Biochemist: This site poses a mixed chemical problem. Two strands of the target offer aromatic F59, Y65 and F66, but polar N58 and charged R67 sit among them, with N69, D70 and N71 in the loop beyond. A binder has to cover greasy rings and still satisfy the polar groups. The target is a bacterial transcriptional regulator, perhaps one domain of it: MIESLITNKTRLKLLLKFFLNKETTSYLRNLENEFGESSNAIRLELNRLEKADLLVSNFNGNRKYFRANDNHPLYGEINSILQKTVGLDTVIEKILKNVGDLNEAYLIGDLAIGKESGIIDLLLVGDDIDTRFVVALVTKAEKLVNKKIRYLILSENEKADYLQKQNALHIWSRE
The binder is a 68-residue miniprotein, and this is the starting design: MKMTEEEAKELSKKLAEHGFTVWVSSKGNVIVYIGDRNLRIPGSIAKHLSIDEFVELFREFEKEVEEQ

Modelled complex:
């Protein structure tokens, strides 16, 4: 899908890293280790995104941190494309909207920190969630997104302690 | 006027001493993130502000976020 439009693998990884969860920050050495790519390739693409005003930077000691510029006019469109690319649109439509007693859901794990993964990790929050029904919905959705889907179910009173300790991206709430 | 890298480093250091992590755009905009909100100061304004003026704005923004 998006791989046909953005053929530069480094740029695609950087967009996923910073634009799926706008709170994600990182720096060159960390990205080198995560991507397993040369520092020159990553540095070039970071500089291009910064020049395009898609990234903003913070200097802390001898490190330059980056994050998405969520004030950029195209931020919402890039975020939407990346959500579809990782399969979150399918998760929302096929799982989250159909569970019934679900109050809200979060993306957790590697994808929540913008790390490329074949696994979608979900936090499902609600007090009377039917676990057997969730299993059925997840099984169908896994075939559509071609990824493993794992989930953790918590009650409302368990949510705050868990979220305090986790990098999480809110993806859905009941209207 | 756009902010140089050295000016951005110095600004970031001084504002961090007052407890604020600031993010700078290629256009010299200065952004602070507090909670789920942010305050963006356009570069055209930011270039005229002292450290004390930044801190005053950021503390006022911080109170506003806490009151939500």
């Amino acid at each position: 899908m998006i791989e046909s439009l953005i053929t530069n693998k480094t740029r695609l990884k950087l967009l996923l890293k910073f634009f799926l969860n706008k709170e994600t920050t990182s720096y060159l050495r960390n990205l080198e280790n995560e991507f397993g790519e040369s520092s020159n390739a990553i540095r070039l693409e970071l500089n291009r995104l910064e020049k395009a005003d898609l990234l903003v930077s913070n200097f802390n000691g001898n490190r330059k941190y980056f994050r998405a510029n969520d004030n950029h006019p195209l931020y919402g469109e890039i975020n939407s494309i990346l959500q579809k690319t990782v399969g979150l649109d399918t998760v929302i439509e096929k799982i989250l909207k159909n569970v019934g007693d679900l109050n809200e859901a979060y993306l957790i794990g590697d994808l929540a920190i913008g790390k490329e993964s074949g696994i979608i990790d979900l936090l499902l929050v609600g007090d009377d969630i039917d676990t057997r029904f969730v299993v059925a919905l997840v099984t169908k959705a896994e075939k559509l997104v071609n990824k493993k889907i794992r989930y953790l179910i918590l009650s409302e009173n368990e949510k705050a302690d868990y979220l305090q300790k986790q990098n999480a991206l809110h993806i859905w709430s009941r209207e | 006027m756009k902010m140089t890298e050295e000016e951005a480093k110095e600004l970031s250091k001084k504002l961090a001493e007052h407890g604020f992590t600031v993010w700078v755009s290629s256009k010299g905009n200065v952004i602070v993130y507090i909670g789920d909100r942010n305050l963006r100061i356009p570069g055209s304004i930011a270039k005229h502000l002292s450290i004390d003026e930044f801190v005053e704005l950021f503390r006022e923004f911080e109170k506003e976020v806490e009151e939500q």

Structural biologist: One caution first: the structures are modelled, and every verdict on binding is computed from how a structure predictor rated the interface, not measured.

Biochemist: Take S12A, I31N and Y33F together, with S12 on helix 1 and the other two on strand 2. Do they help or hurt the predicted binding?

Structural biologist: They hurt, by a large margin in the prediction, and the model no longer places the binder confidently. In the starting design, S12 hydrogen-bonds to N58 and to the backbone of F59, while Y33 lies against R67 and hydrogen-bonds to D70. I31 only grazes V56, N69 and N71. A12 and F33 both lack a hydroxyl, which may matter, but the three changes can't be separated. The starting design stays the working design.

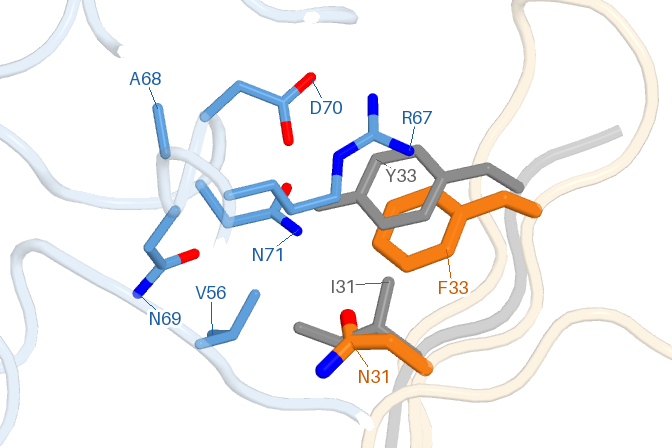
Y33F and I31N laid onto the earlier design's pose, with old side chains gray, new ones orange and target residues V56, R67, A68, N69, D70 and N71 blue. The close-ups each come from a single predicted structure, whose polar contacts are dashed; the description keeps to bonds found in a majority of the models.

Biochemist: Next, S25Y on strand 1, I31Y on strand 2 and D36W in a loop. Does this variant show enhanced predicted affinity over the working design?

Structural biologist: No, it's strongly diminished in the prediction, again without a trustworthy pose. All three original residues touch the target only lightly: S25 near D53 and V56, I31 near V56, N69 and N71, D36 near K22. Three bulky aromatics may simply be too large for those places, though which one does the harm is unknown. The working design is unchanged.

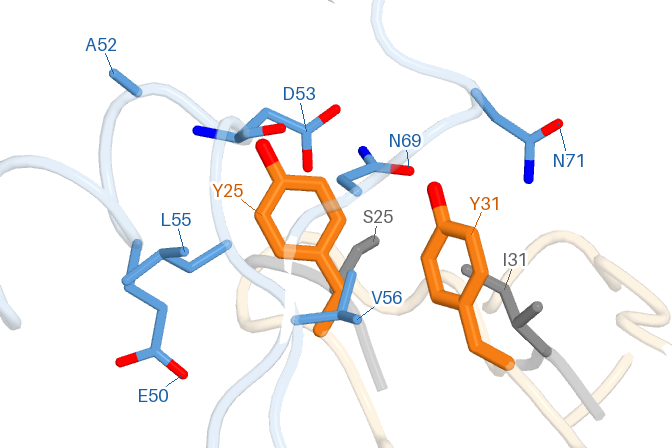
I31Y and S25Y laid onto the earlier design's pose, with target residues E50, A52, D53, L55, V56, N69 and N71.

Biochemist: Now a single change, R40L on strand 3. Is predicted binding impaired?

Structural biologist: Not at all; it's predicted to be enhanced. R40 lies against the target's N71, and so does L40, so the contacts themselves don't explain the gain. One possibility is that a leucine gives up less water than a charged arginine when it is buried. L40 is carried forward in the working design.

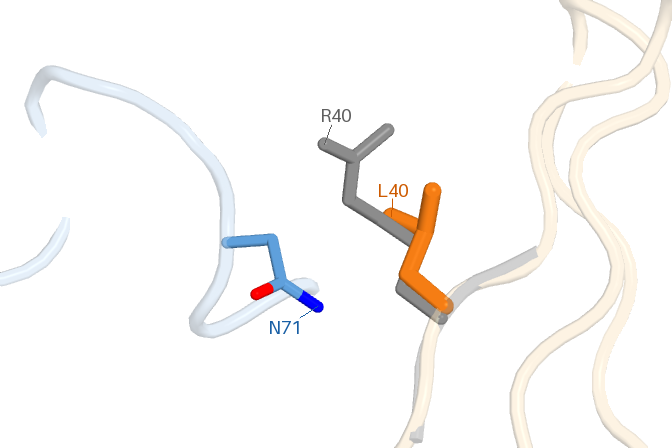
R40L beside target residue N71.

Biochemist: With L40 in place, consider S12D, D36R and N38F. Should we expect this variant to bind worse than the working design?

Structural biologist: Yes, much worse by prediction, with no reliable pose. S12 now rests on F59, D36 skims K22, and N38 on strand 3 hydrogen-bonds to D70 and N71. Phenylalanine can't replace those side-chain hydrogen bonds, and R36 would bring positive charge towards K22. Either could contribute, as could D12. The working design keeps S12, D36 and N38.

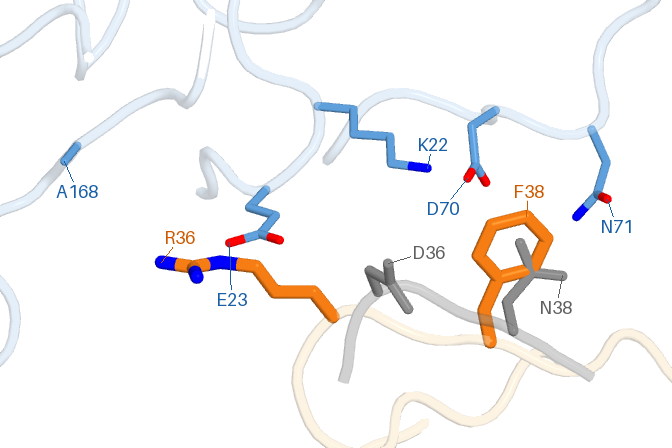
N38F and D36R laid onto the earlier design's pose, with target residues K22, E23, D70, N71 and A168.

Biochemist: What about K9M on helix 1 with W23R and V24E on strand 1? How well does the binder bind after that?

Structural biologist: Probably far less well than before, and the predicted pose is lost. W23 covers T25, V56, S57, N58, Y65, F66 and R67, the broadest contact in the interface. K9 leans on F59, and V24 pairs backbone to backbone with S57. An arginine at 23 would put positive charge near R67 and give up the indole, a plausible cause that the other two changes leave unproven. Nothing is carried forward.

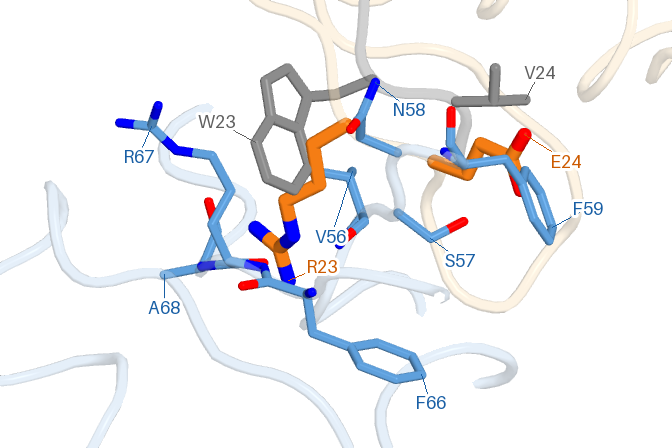
W23R and V24E laid onto the earlier design's pose, with target residues V56, S57, N58, F59, F66, R67 and A68.

Biochemist: Then S12A, S26G and D36L. Is this predicted to be a better binder than the working design?

Structural biologist: No, it's the poorer binder by prediction, though the pose survives. L36 gains something: its backbone hydrogen-bonds to K22, and it lies against K22 and E23. Meanwhile A12 only skims N58 and F59, and G26 loses the side-chain hydrogen bond that S26 makes to the backbone of E50. Those losses may outweigh the gain. The working design stands.

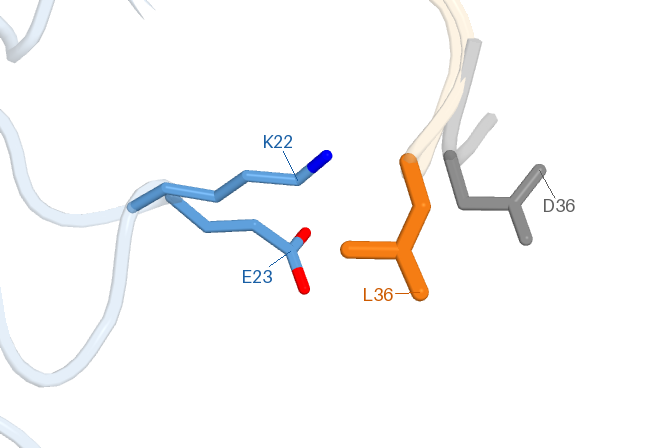
D36L beside target residues K22 and E23.

Biochemist: A8G on helix 1, T21D in a loop and N38M on strand 3: help or hurt?

Structural biologist: Hurt, and severely, in the prediction; the pose can't be trusted. A8 sits against F59, T21 just reaches N58, and N38 hydrogen-bonds to D70 and N71. Methionine can't make N38's side-chain hydrogen bonds, and glycine offers F59 less surface, so both are suspects. The working design is retained.

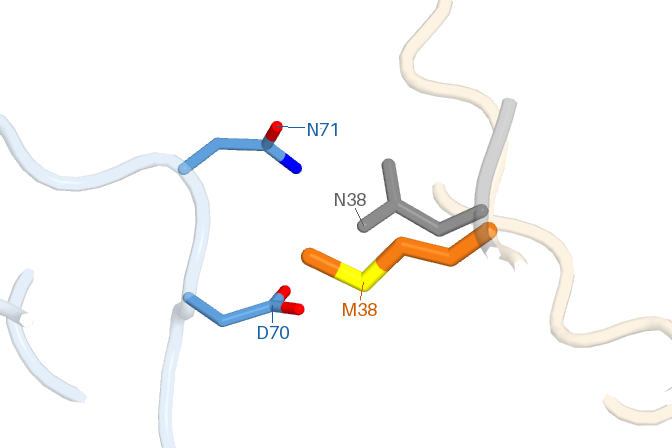
N38M laid onto the earlier design's pose, with target residues D70 and N71.

Biochemist: K9R, S12N and V24I come next. Does this variant show enhanced predicted affinity?

Structural biologist: Yes, enhanced, according to the model. R9 still lies on F59 and adds a side-chain hydrogen bond to the backbone of G61. N12 covers N58 as well as F59 and hydrogen-bonds to F59's backbone. I24 keeps the backbone pairing with S57, and the unchanged Y33 now also rests on D70. The larger polar side chains probably reach more of the target, but the credit is shared. R9, N12 and I24 join L40 in the working design.

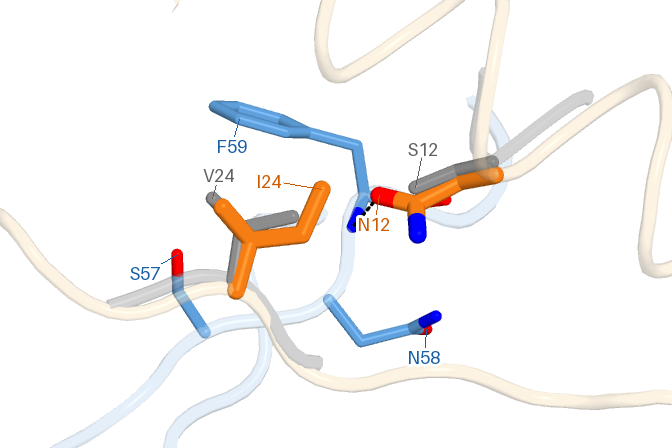
S12N and V24I beside target residues S57, N58 and F59.

Biochemist: From there, N12A, W23D and Y33H. Is predicted binding impaired?

Structural biologist: Yes, badly impaired in the prediction, with no dependable pose. The variant gives up N12's contacts with N58 and F59, W23's broad cover, and Y33's contacts with R67 and D70. Aspartate is small and charged, a poor stand-in for tryptophan over aromatic rings, but the blame can't be divided. The working design holds.

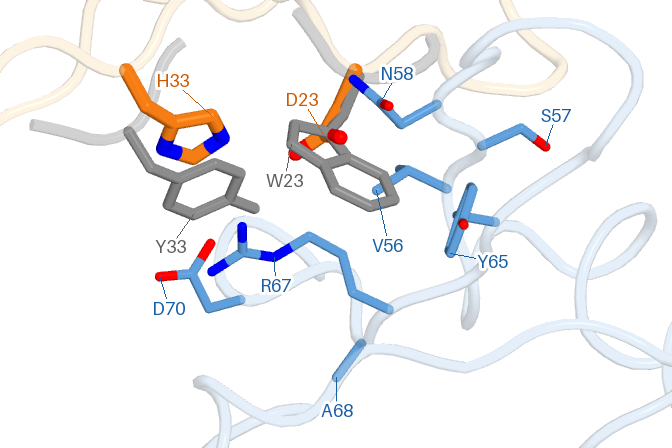
W23D and Y33H with target residues V56, S57, N58, Y65, R67, A68 and D70.

Biochemist: T21I, Y33F and E62K, the last on helix 3. Should this variant bind worse than the working design?

Structural biologist: Yes, worse by prediction. I21 skims N58 just as T21 does, and position 62 has no steady target contact before or after. F33 keeps R67 but loses both the packing and the hydrogen bond to D70. The missing hydroxyl is the likeliest reason, though not an isolated one. Y33 stays.

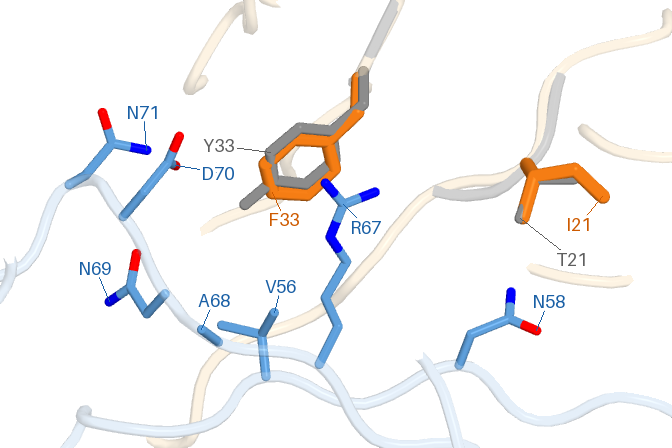
Y33F and T21I with target residues V56, N58, R67, A68, N69, D70 and N71.

Biochemist: Y33F again, now with M1S at the start of the chain and E53D on helix 3. How well does this one bind?

Structural biologist: Probably less well than before. Positions 1 and 53 make no steady target contact. F33 touches V56 and R67 but not D70, and N12 swaps its packing on N58 and F59 for a hydrogen bond to N58. Losing the hydroxyl again fits the result. The working design is unaltered.

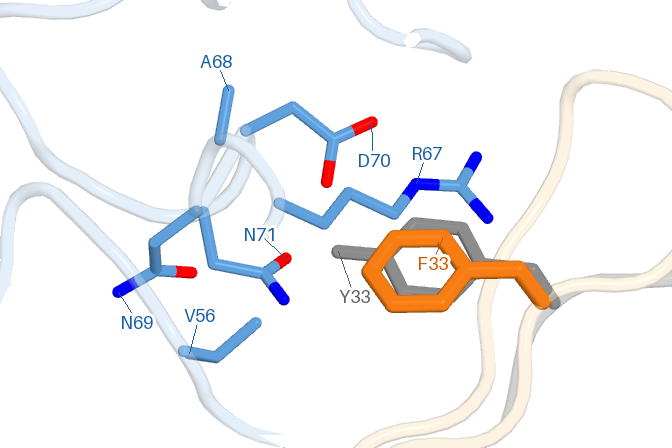
Y33F with target residues V56, R67, A68, N69, D70 and N71.

Biochemist: K2P alone, near the start of the chain. Is it a better binder than the working design, as predicted?

Structural biologist: No, they're on par in the prediction. Neither K2 nor P2 has a steady target contact, which fits the lack of effect. K2 is kept.

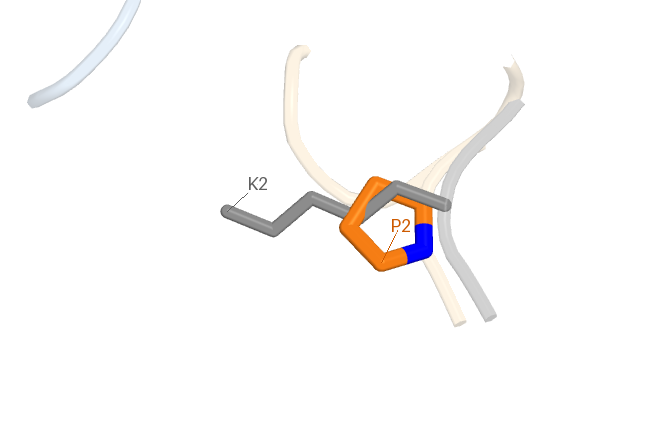
K2P, with no target residue close enough to be drawn.

Biochemist: W23T, S26Y and L40S: do they help or hurt?

Structural biologist: They hurt, by a wide margin in the prediction. T23 keeps V56, S57 and R67 but loses T25, N58, Y65 and F66. Y26 rests on E50 and K51 without S26's hydrogen bond, and S40 just grazes N71. K27 also loses D53, and Y33 loses D70. The small threonine probably can't span tryptophan's surface, but the changes act together. The working design remains.

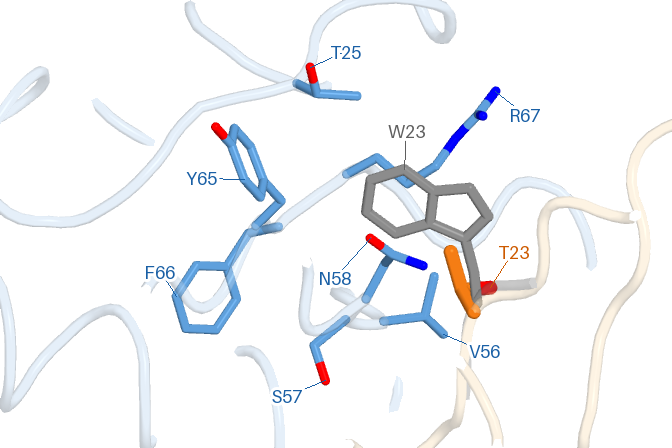
W23T with target residues T25, V56, S57, N58, Y65, F66 and R67.

Biochemist: Y33F with M1S and K14R, the latter on helix 1. Any enhanced affinity predicted?

Structural biologist: No, diminished. Positions 1 and 14 have no steady target contact in either version. F33 reaches V56 and R67 but drops D70, so the absent hydroxyl is again the natural suspect. Y33 is retained.

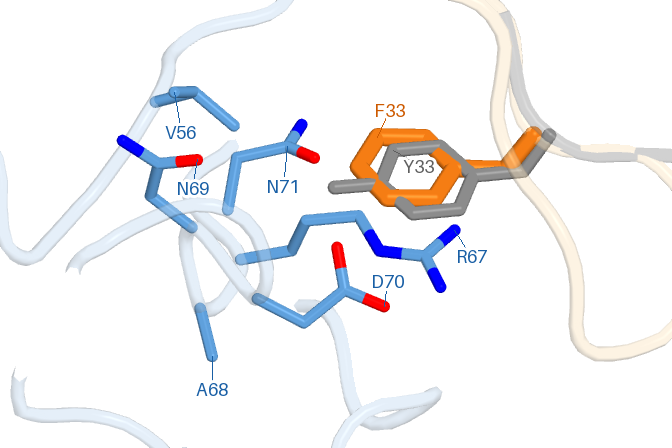
Y33F with target residues V56, R67, A68, N69, D70 and N71.

Biochemist: And N12A, W23D and S25D: is predicted binding impaired?

Structural biologist: Yes, heavily, and the model finds no convincing pose. N12 and W23 carry the contacts already described, while S25 only brushes D53 and V56. D25 would bring negative charge near D53, and D23 again replaces a large aromatic; either may contribute. The working design is untouched.

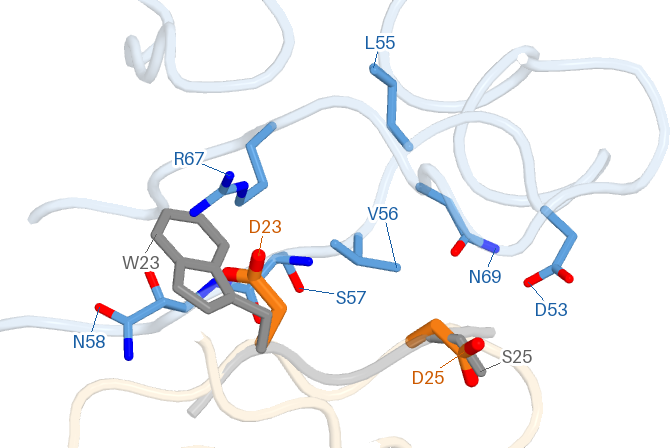
W23D and S25D laid onto the earlier design's pose, with target residues D53, L55, V56, S57, N58, R67 and N69.

Biochemist: So which design comes out on top?

Structural biologist: The one carrying K9R, S12N, V24I and R40L, predicted to bind better than the start: MKMTEEEARELNKKLAEHGFTVWISSKGNVIVYIGDRNLLIPGSIAKHLSIDEFVELFREFEKEVEEQ

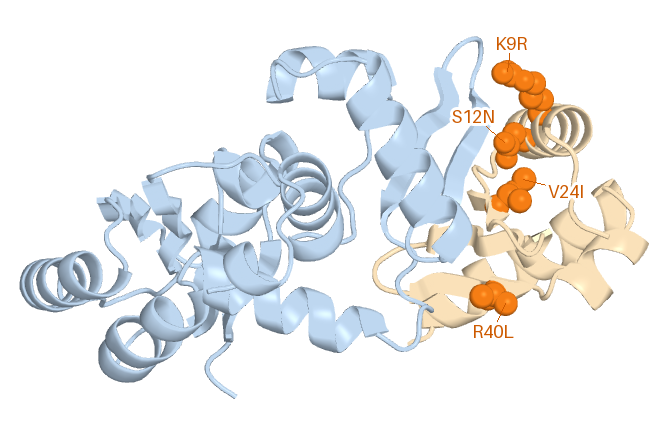
The whole final complex, target pale blue and binder pale orange, with the side chains that differ from the start as orange spheres.

Biochemist: What does this target want from a binder?

Structural biologist: The predictions favor a large aromatic at 23, spread over the strands; arginine, aspartate and threonine there all came in sharply weaker variants, always with other changes. They favor tyrosine at 33, whose hydroxyl suits D70; phenylalanine came in weaker variants every time, though never alone. At 38, keep an amide for D70 and N71, since phenylalanine and methionine both appeared in failing combinations.

Around F59, the predictions favor a small alanine at 8, arginine at 9 and asparagine at 12, while alanine or aspartate at 12 appeared only in weaker variants. At 24, a branched greasy residue suits the strand pairing, and glutamate is a risk. Serine at 26 serves E50's backbone. Leucine at 40 has the cleanest support, having been tested alone. Avoid crowding 25 and 31 with aromatics, and spend little effort on position 2, which faces no target residue.